# Shaping an antibody against a PemK/MazF family toxin

The surface covered by this antibody is mostly loop: a stretch rich in proline and serine, a neighbouring segment with glycine and proline, and strands that contribute leucine and arginine. It belongs to a PemK/MazF family toxin from a type II toxin-antitoxin system of Synechococcales.

Target sequence: MAERGRLYLWPRNRSLGDSKARPVLVIAPDVATRHSRRWVVLPLSTEQRLGSNPLAYMLEPSPSNGLRQTSFVMTWLPTAVHADQLQGPLGRLAAGELKAITAAVIQSLDLHCQEPWQPNGDQR

Starting antibody Fv: VH: EVQLVQSGAEVKKPGSSVKVSCKASGYTFTDHFIHWVRQAPGQGLEWIGEIFPAAGITNYNQKFKDRATLTVDKSTSTAYMELSSLRSEDTAVYYCARLIVDENPYPAFDIWGQGTLVTVSS VL: DIQMTQSPSSVSASVGDRVTITCKASQGIKKYLAWYQQKPGKSPKLLIYATGKLGSGVPSRFSDSGSGTDFTLTISSLQPEDFATYFCQQLYKYPLTFGGGTKVEIK

Here is the predicted structure of the unmutated complex.
Amino acid sequence: MAERGRLYLWPRNRSLGDSKARPVLVIAPDVATRHSRRWVVLPLSTEQRLGSNPLAYMLEPSPSNGLRQTSFVMTWLPTAVHADQLQGPLGRLAAGELKAITAAVIQSLDLHCQEPWQPNGDQR
Amino acid sequence: EVQLVQSGAEVKKPGSSVKVSCKASGYTFTDHFIHWVRQAPGQGLEWIGEIFPAAGITNYNQKFKDRATLTVDKSTSTAYMELSSLRSEDTAVYYCARLIVDENPYPAFDIWGQGTLVTVSS
Amino acid sequence: DIQMTQSPSSVSASVGDRVTITCKASQGIKKYLAWYQQKPGKSPKLLIYATGKLGSGVPSRFSDSGSGTDFTLTISSLQPEDFATYFCQQLYKYPLTFGGGTKVEIK
């Protein structure tokens, strides 16, 4: 079952200073989520000041996403979670929303490539 | 088999409260939202609210938010709907329904309880 | 709130007839719509949702079409077990809302 694009509730995470459970969006590709119990997610916040942040993607609550309040996907904070801690699903984003969020992640992490990838250039 | 089985019919006086139960079986209770819907005699369907059983998180139709309380007991896989300050217009069949979990983003209620008739009369 | 307007409120039909039921949303809901069948004294049953997704065990004579505001449910050849009331529901925005229902009766 495809996990990328699903929203889950992530219980209290003291390392982020959370006092409450937080919605998260799975962004890891299906090959990663089928192969590992450690998934990359984007946390959501209800902090309304994020509405002026161009890297925060706004989501209105809907039956398809399961959110209760206007929420912001914090695209600059990709976070590894253990999938067994996640509760849900709460819902799933539409393809257009997920595409827009992916573009914002690329911008947040400065993942633009100015030179072609060159295999065989290094040894790890 | 996936089922939602509700508590039996109730007769109540105005001003009292009712608590309807909805027991889930045949699936992982905490994976699906539970919705509550009512149908007055000869009328259409009206959405009351929803609960996310894993965390007890609720969302209500504004019409009911002051009188309706949705809860769950995860140990028995049972959802509850309590409606207080009952009036004669609250006479209806009350349904619980499960929200589908699917590969696509489109929601629907794929499993319904059998319904609970609540009659409010003096 | 998004209002759902169903028509007709009732239809009299014979076994084998083609029956079409319409549902209009007061604002665009894309494909976030579900159709339910309810027989007398029974709970609703999911028929079809998201334009073209059949519920479990639902026969192929049920089909739907639409996106945005205008939706139809079609029963291509009415069977005796199809005499029931049919409801549409939008699941695009809170609060969730239902159409008023269409009763399909034997002629």
């Amino acid at each position: 079952m495809a996990e990328r694009g699903r929203l889950y509730l992530w219980p209290r995470n003291r390392s982020l200073g959370d006092s409450k459970a937080r919605p998260v969006l799975v962004i890891a590709p299906d090959v990663a989520t089928r192969h590992s119990r450690r998934w990359v997610v984007l946390p959501l916040s209800t902090e309304q000041r994020l509405g002026s942040n161009p890297l925060a993607y706004m989501l209105e609550p809907s039956p398809s996403n399961g959110l209760r309040q206007t929420s912001f996907v914090m695209t600059w904070l990709p976070t590894a979670v253990h999938a067994d801690q996640l509760q849900g699903p709460l819902g799933r984003l539409a393809a257009g929303e997920l595409k827009a969020i992916t573009a914002a992640v690329i911008q947040s992490l400065d993942l633009h490539c100015q030179e072609p990838w060159q295999p065989n250039g290094d040894q790890r | 088999e996936v089922q939602l089985v509700q508590s039996g019919a109730e007769v109540k006086k105005p001003g009292s409260s009712v608590k309807v139960s909805c027991k889930a079986s045949g699936y992982t209770f905490t994976d699906h939202f539970i919705h509550w819907v009512r149908q007055a005699p000869g009328q259409g369907l009206e959405w009351i609210g929803e609960i996310f059983p894993a965390a007890g998180i609720t969302n209500y139709n504004q019409k009911f938010k002051d009188r309706a309380t949705l809860t769950v007991d995860k140990s028995t896989s049972t959802a509850y709907m309590e409606l207080s300050s009952l009036r004669s217009e609250d006479t209806a069949v009350y349904y619980c329904a499960r929200l589908i979990v699917d590969e696509n983003p489109y929601p629907a209620f794929d499993i319904w309880g059998q319904g609970t008739l609540v009659t409010v009369s003096s | 709130d998004i209002q759902m307007t169903q028509s007709p409120s009732s239809v009299s039909a014979s076994v084998g007839d083609r029956v079409t039921i319409t549902c209009k949303a007061s604002q665009g809901i894309k494909k976030y719509l579900a159709w339910y069948q309810q027989k007398p004294g029974k709970s609703p049953k999911l028929l079809i949702y998201a334009t073209g997704k059949l519920g479990s065990g639902v026969p192929s004579r049920f089909s739907d079409s639409g996106s945005g505001t205008d939706f139809t449910l079609t029963i291509s050849s009415l069977q005796p077990e199809d005499f029931a009331t049919y409801f549409c529901q939008q699941l695009y925005k809170y609060p969730l809302t239902f159409g008023g229902g269409t009763k399909v009766e034997i002629k």

All structures and outcomes here are computed by a model, and none is measured in an assay. HC and LC mark the antibody's heavy and light chains, each numbered sequentially rather than by an antibody scheme.

## Step 1: HC V101D + LC Y32F

Should this pair go into the affinity-maturation round?

Prediction: No; it seems to undermine binding severely.

In the starting design, HC V101 rests against target P89 and LC Y32 against target S64. The variant cannot be placed reliably on the target, so its contacts are unknown. A charge beside the nonpolar proline ring may be costly, but neither substitution is tested alone. The starting design stays.

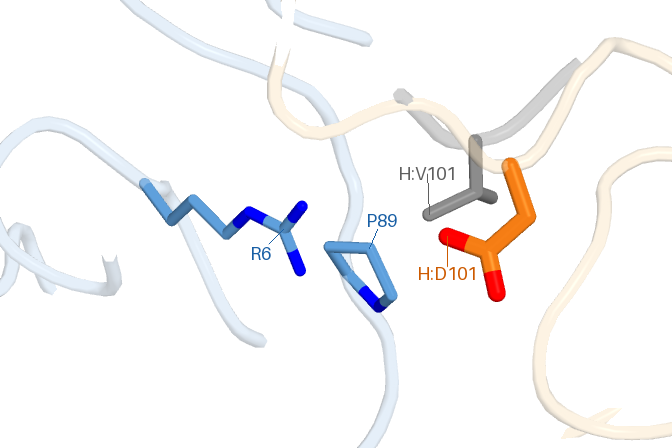
HC V101D near target R6 and P89, with the variant laid onto the earlier pose; close-ups show old side chains in gray, new ones in orange and target residues in blue. Here and below, any dashes link polar atoms that lie close in one sampled model; the text counts only contacts that most of the models share.

## Step 2: HC V101Y

If HC V101Y is adopted, is it worth keeping?

Prediction: No, modelled binding declines sharply.

The tyrosine trades valine's contact with target P89 for target M1, G91 and R92. Meanwhile HC D102 loses its backbone hydrogen bond to target R6, and LC Y32 leaves target S64. The bulky ring probably disturbs the seating of CDR-H3, so valine stays.

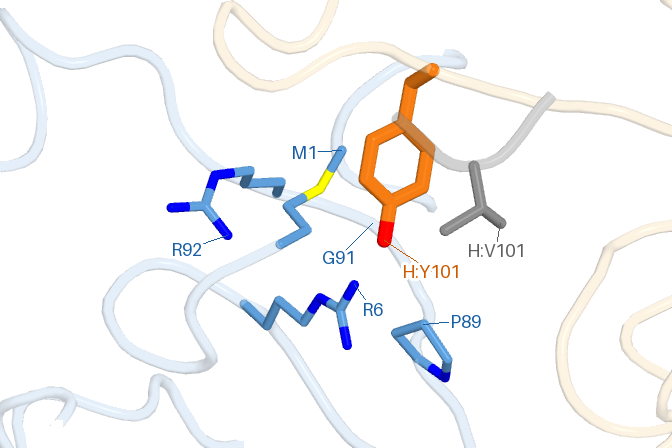
HC V101Y among target M1, R6, P89, G91 and R92, with the old binder laid onto the new pose.

## Step 3: HC F33H

Is it true that HC F33H leaves binding unaffected?

Prediction: No, binding is expected to rise.

In CDR-H1, phenylalanine lies against target G66 and L90. Histidine keeps the L90 contact, and HC F52 now reaches target P89. A ring with polar atoms may suit this mixture of exposed backbone and nonpolar side chains. This becomes the best design so far.

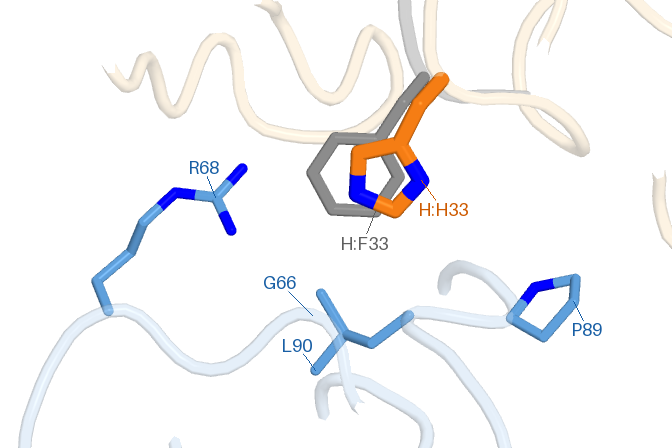
HC F33H beside target G66, R68, P89 and L90.

## Step 4: HC D31S + HC F52T

What does this pair do to the interaction?

Prediction: It greatly loosens the modelled interaction.

HC D31 only grazes target G88 and P89, whereas HC F52 in CDR-H2 covers target L9, G88, P89 and L90. No dependable complex emerges for the variant. Threonine is probably too small to cover that patch, although both substitutions could contribute. Neither is kept.

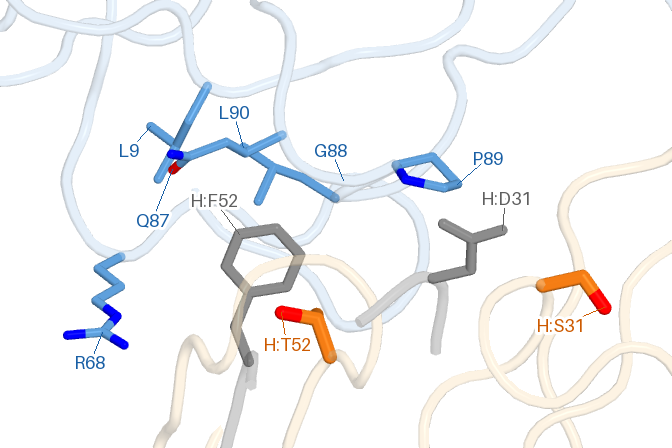
HC D31S + HC F52T with target L9, R68 and Q87 to L90.

## Step 5: HC F52N + HC D102Y + LC Y92D

Is this variant a better binder, a worse one, or equivalent?

Prediction: A far worse binder.

Polar asparagine replaces the HC F52 ring on its largely nonpolar patch. HC D102, whose backbone bonds to target R6, becomes bulky, and LC Y92, at the edge of target S62 and P63, becomes charged. The variant's position is too uncertain to show which matters most, and it is dropped.

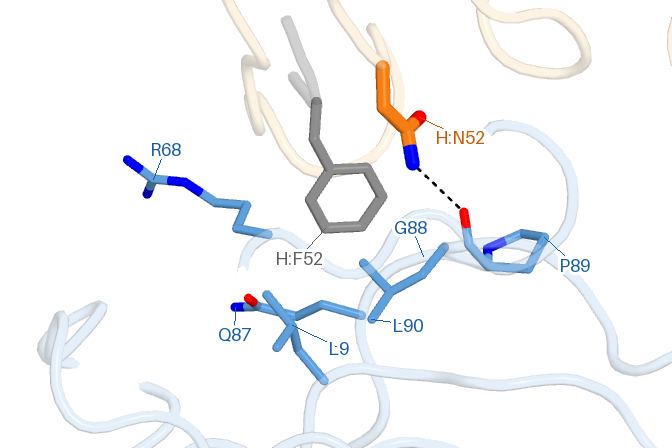
HC F52N with target L9, R68 and Q87 to L90.

## Step 6: HC F52M + HC P107L

Is this pair a gain or a loss for binding?

Prediction: Seemingly a loss.

HC M52 touches target G66 and L90 but gives up L9, G88 and P89. HC L107 meets target P63 and S64, as the proline does. HC H33 gains a hydrogen bond to the target P89 backbone, but LC Y94 loses its bond to target S62, and CDR-H3 loses packing against target P89 and R92. Flexible side chains may fit less well than the rings they replace. Both rings stay.

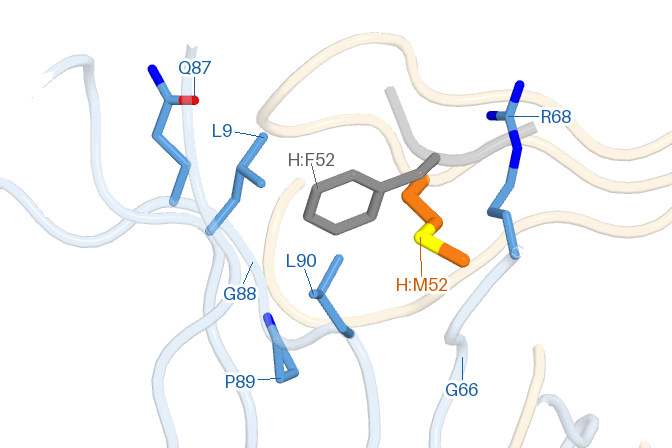
HC F52M with target L9, G66, R68 and Q87 to L90.

## Step 7: HC D31E + HC E103R + HC P105L

Should these substitutions go forward into affinity maturation?

Prediction: No; they seem to weaken binding greatly.

Beforehand, HC D31 is peripheral, the HC E103 backbone bonds to target R92, and HC P105 sits against target R92 and A94. The variant yields no trustworthy arrangement. Placing an arginine near target R92 could cause repulsion, but that effect is not isolated. The set is discarded.

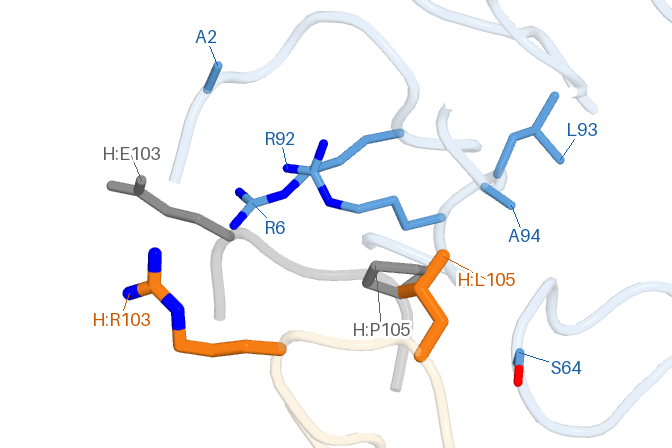
HC E103R + HC P105L with target A2, R6, S64 and R92 to A94.

## Step 8: HC E50R + HC E103R + LC Y94T

Is this combination worth keeping for binding purposes?

Prediction: No, computed binding falls steeply.

HC E50 forms a salt bridge with target R68, and HC E103 lies by target R92, so both charge reversals plausibly bring like charges together. LC Y94T also removes a side chain that covers target S62 and P63 and bonds to the S62 backbone. The new contacts cannot be assigned, and nothing carries forward.

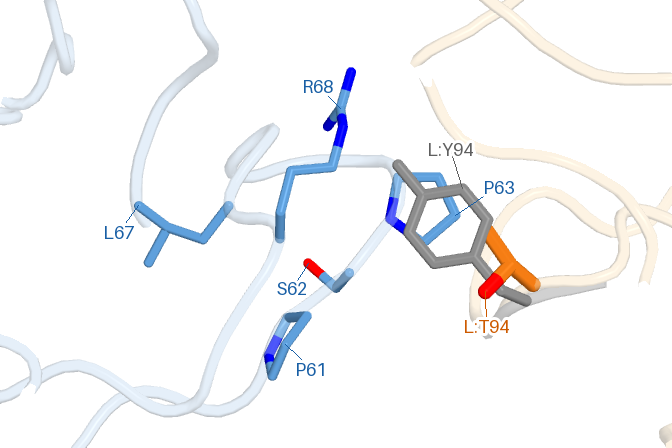
LC Y94T near target P61 to P63, L67 and R68, with the variant laid onto the earlier pose.

## Step 9: HC V101Q + HC E103F + LC L91I

Does this set leave binding unaffected?

Prediction: No, binding is expected to drop a long way.

The substitutions alter HC V101 against target P89, HC E103 beside target R92, and LC L91, which just brushes target P63. The model finds no convincing placement, so contacts cannot explain the loss. The step 3 design remains the best so far.

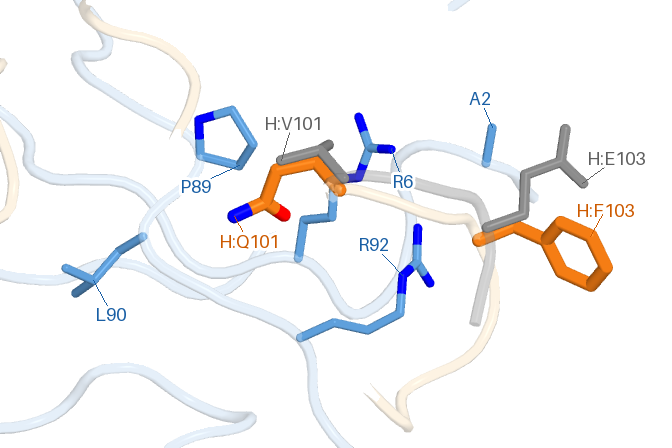
HC V101Q + HC E103F with target A2, R6, P89, L90 and R92.

## Step 10: HC P105G + LC Y94W

How does this pair affect the interaction?

Prediction: It tightens the modelled interaction.

HC G105 gives up proline's packing against target R92 and A94 and makes a backbone hydrogen bond to target S64. LC W94 still covers target S62 and P63, without tyrosine's hydrogen bond. CDR-H3 also loses its links to target R6 and P89 and its bond to R92, while HC D31 meets target P89 and the HC A54 backbone bonds to target Q87.

Glycine may let the loop settle toward target S64, and tryptophan offers the proline a broader face. The credit cannot be divided, and both carry forward.

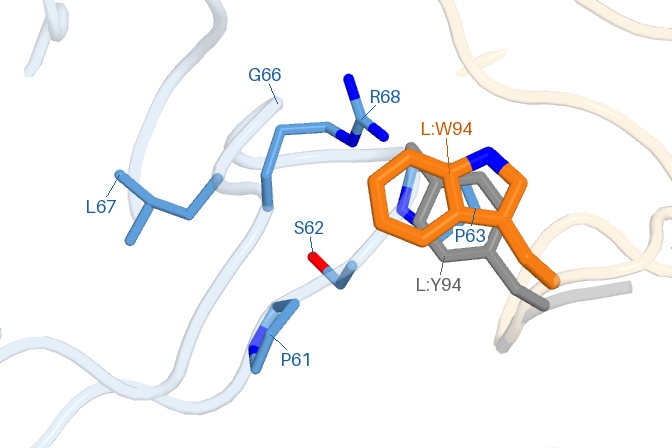
LC Y94W with target P61 to P63 and G66 to R68.

## Step 11: HC D31E + HC N104G + LC L96V

Is the result a better, worse or equivalent binder?

Prediction: A better binder.

HC E31 keeps the contact with target P89, HC G104 remains at the fringe of target L93 to A95, and the shorter LC V96 draws back from target P63. Elsewhere, LC L91 settles against target P63, HC E103 reaches target M1, and HC H33 exchanges packing on target L90 for a hydrogen bond to its backbone. HC A54 loses its bond to target Q87. The benefit may come indirectly from loop adjustment. All three join the best design so far.

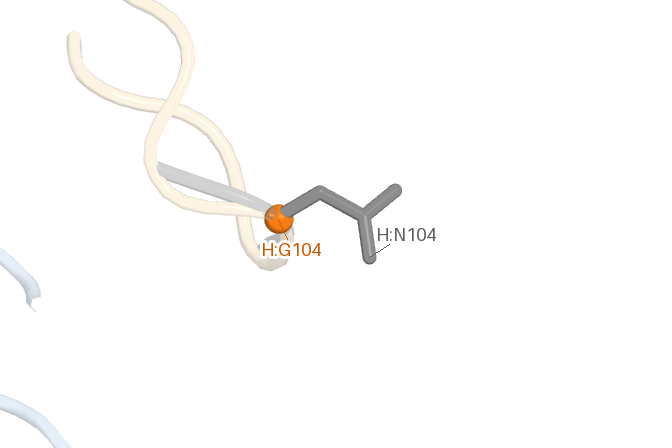
HC N104G, with no target residue close enough to be drawn.

## Step 12: HC P107L

Does HC P107L alone bring a gain or a loss?

Prediction: Seemingly a large loss.

Leucine keeps proline's contact with target S64 and adds target P63. However, LC L91 loses that same P63, and LC W94 loses a hydrogen bond that it makes to the target L67 backbone in the best design so far. Leucine may crowd the light chain or relax a loop shape that proline holds. Proline stays.

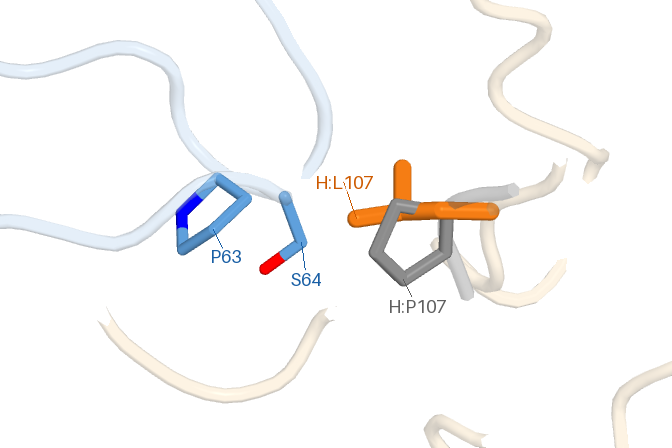
HC P107L beside target P63 and S64.

## Step 13: HC T30Y + HC F52I + LC Y92K

Does this set belong in the affinity-maturation round?

Prediction: No; it seems to undermine binding.

HC Y30 and LC K92 remain marginal contacts. HC I52 holds target L90 but leaves L9, G88 and P89. HC E31 trades target P89 for a salt bridge with target R6, and HC V101 reaches target R92. These gains apparently fail to offset the lost aromatic coverage, and the set is dropped.

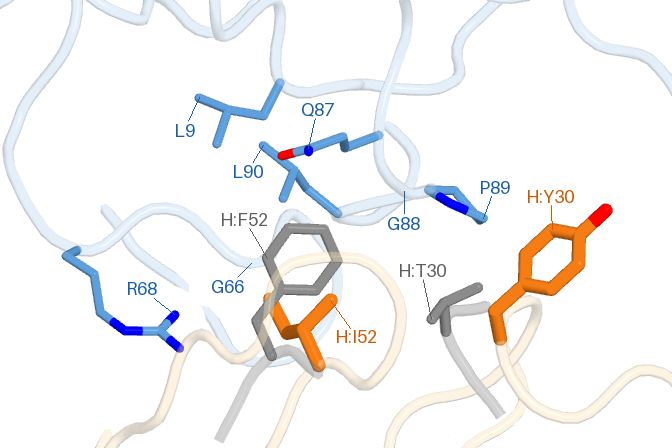
HC T30Y + HC F52I with target L9, G66, R68 and Q87 to L90.

## Step 14: HC H33Y + LC W94Y

If this pair is adopted, is it worth keeping?

Prediction: Not especially; computed binding barely changes.

HC Y33 replaces histidine's bond to the target L90 backbone with one to the G66 backbone, and lies against both residues. LC Y94 covers target P61 to P63 as tryptophan does, bonding to the backbone of target S62 instead of L67. Both sites seem to accept another hydrogen-bonding ring, though opposing effects could cancel. Histidine and tryptophan stay.

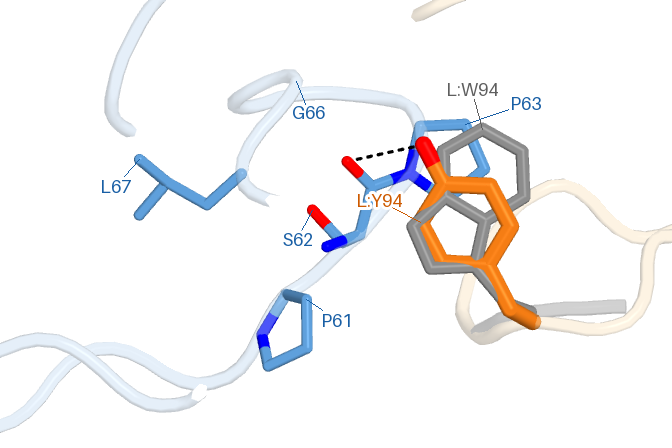
LC W94Y with target P61 to P63, G66 and L67.

## Step 15: HC E31S

Is it true that HC E31S leaves binding unaffected?

Prediction: Yes, essentially unaffected.

Glutamate leans on target P89, while serine only skims target G88 and P89, so that packing appears to add little. This also points to HC F52T as the likelier cause of the loss in step 4, although the background differs. Glutamate is retained.

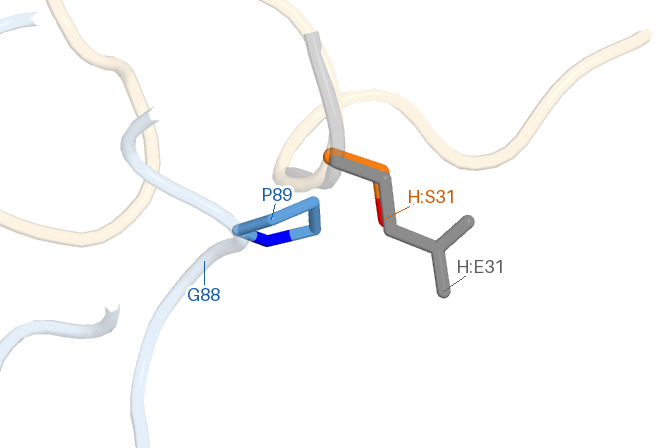
HC E31S beside target G88 and P89.

## The resulting design

The best design overall comes from step 11 and is predicted to bind far better than the start, with a confidently modelled interface. It carries HC D31E + HC F33H + HC N104G + HC P105G + LC Y94W + LC L96V.

Final sequence: VH: EVQLVQSGAEVKKPGSSVKVSCKASGYTFTEHHIHWVRQAPGQGLEWIGEIFPAAGITNYNQKFKDRATLTVDKSTSTAYMELSSLRSEDTAVYYCARLIVDEGGYPAFDIWGQGTLVTVSS VL: DIQMTQSPSSVSASVGDRVTITCKASQGIKKYLAWYQQKPGKSPKLLIYATGKLGSGVPSRFSDSGSGTDFTLTISSLQPEDFATYFCQQLYKWPVTFGGGTKVEIK

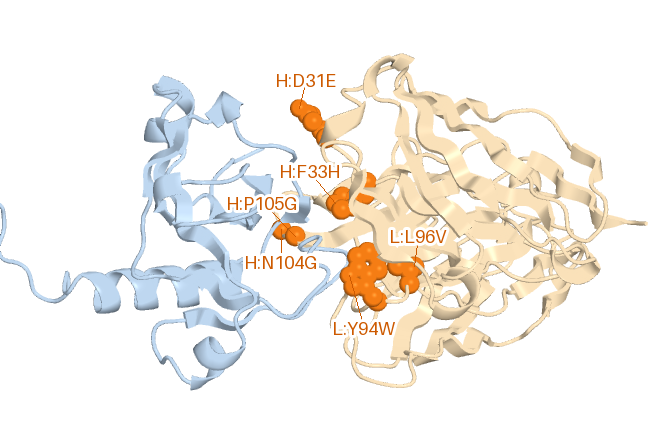
The final complex, with the target pale blue, the binder pale orange and side chains that differ from the start as orange spheres.

## What this target wants

The predictions favor aromatic rings on two patches. Phenylalanine at HC 52 covers target L9 and G88 to L90, supported by a hydrogen-bonding ring at HC 33. A broad ring at LC 94 covers target P61 to P63 and bonds to nearby backbone. At HC 33 and LC 94, histidine with tryptophan fares about as well as a pair of tyrosines.

In CDR-H3, they favor compact valine at HC 101 and proline at HC 107 against target S64. Glycines at HC 104 and 105 appear suitable, though each arrives with other substitutions. HC I57, T58 and N59 engage target R68 but are never varied, while HC 31 accepts glutamate or serine.

The predictions disfavor tyrosine at HC 101 and leucine at HC 107, whose added contacts come at their neighbours' expense. From combined substitutions only, they also argue against removing the HC 52 ring or placing arginine at HC 50 and HC 103, near the target's own arginines.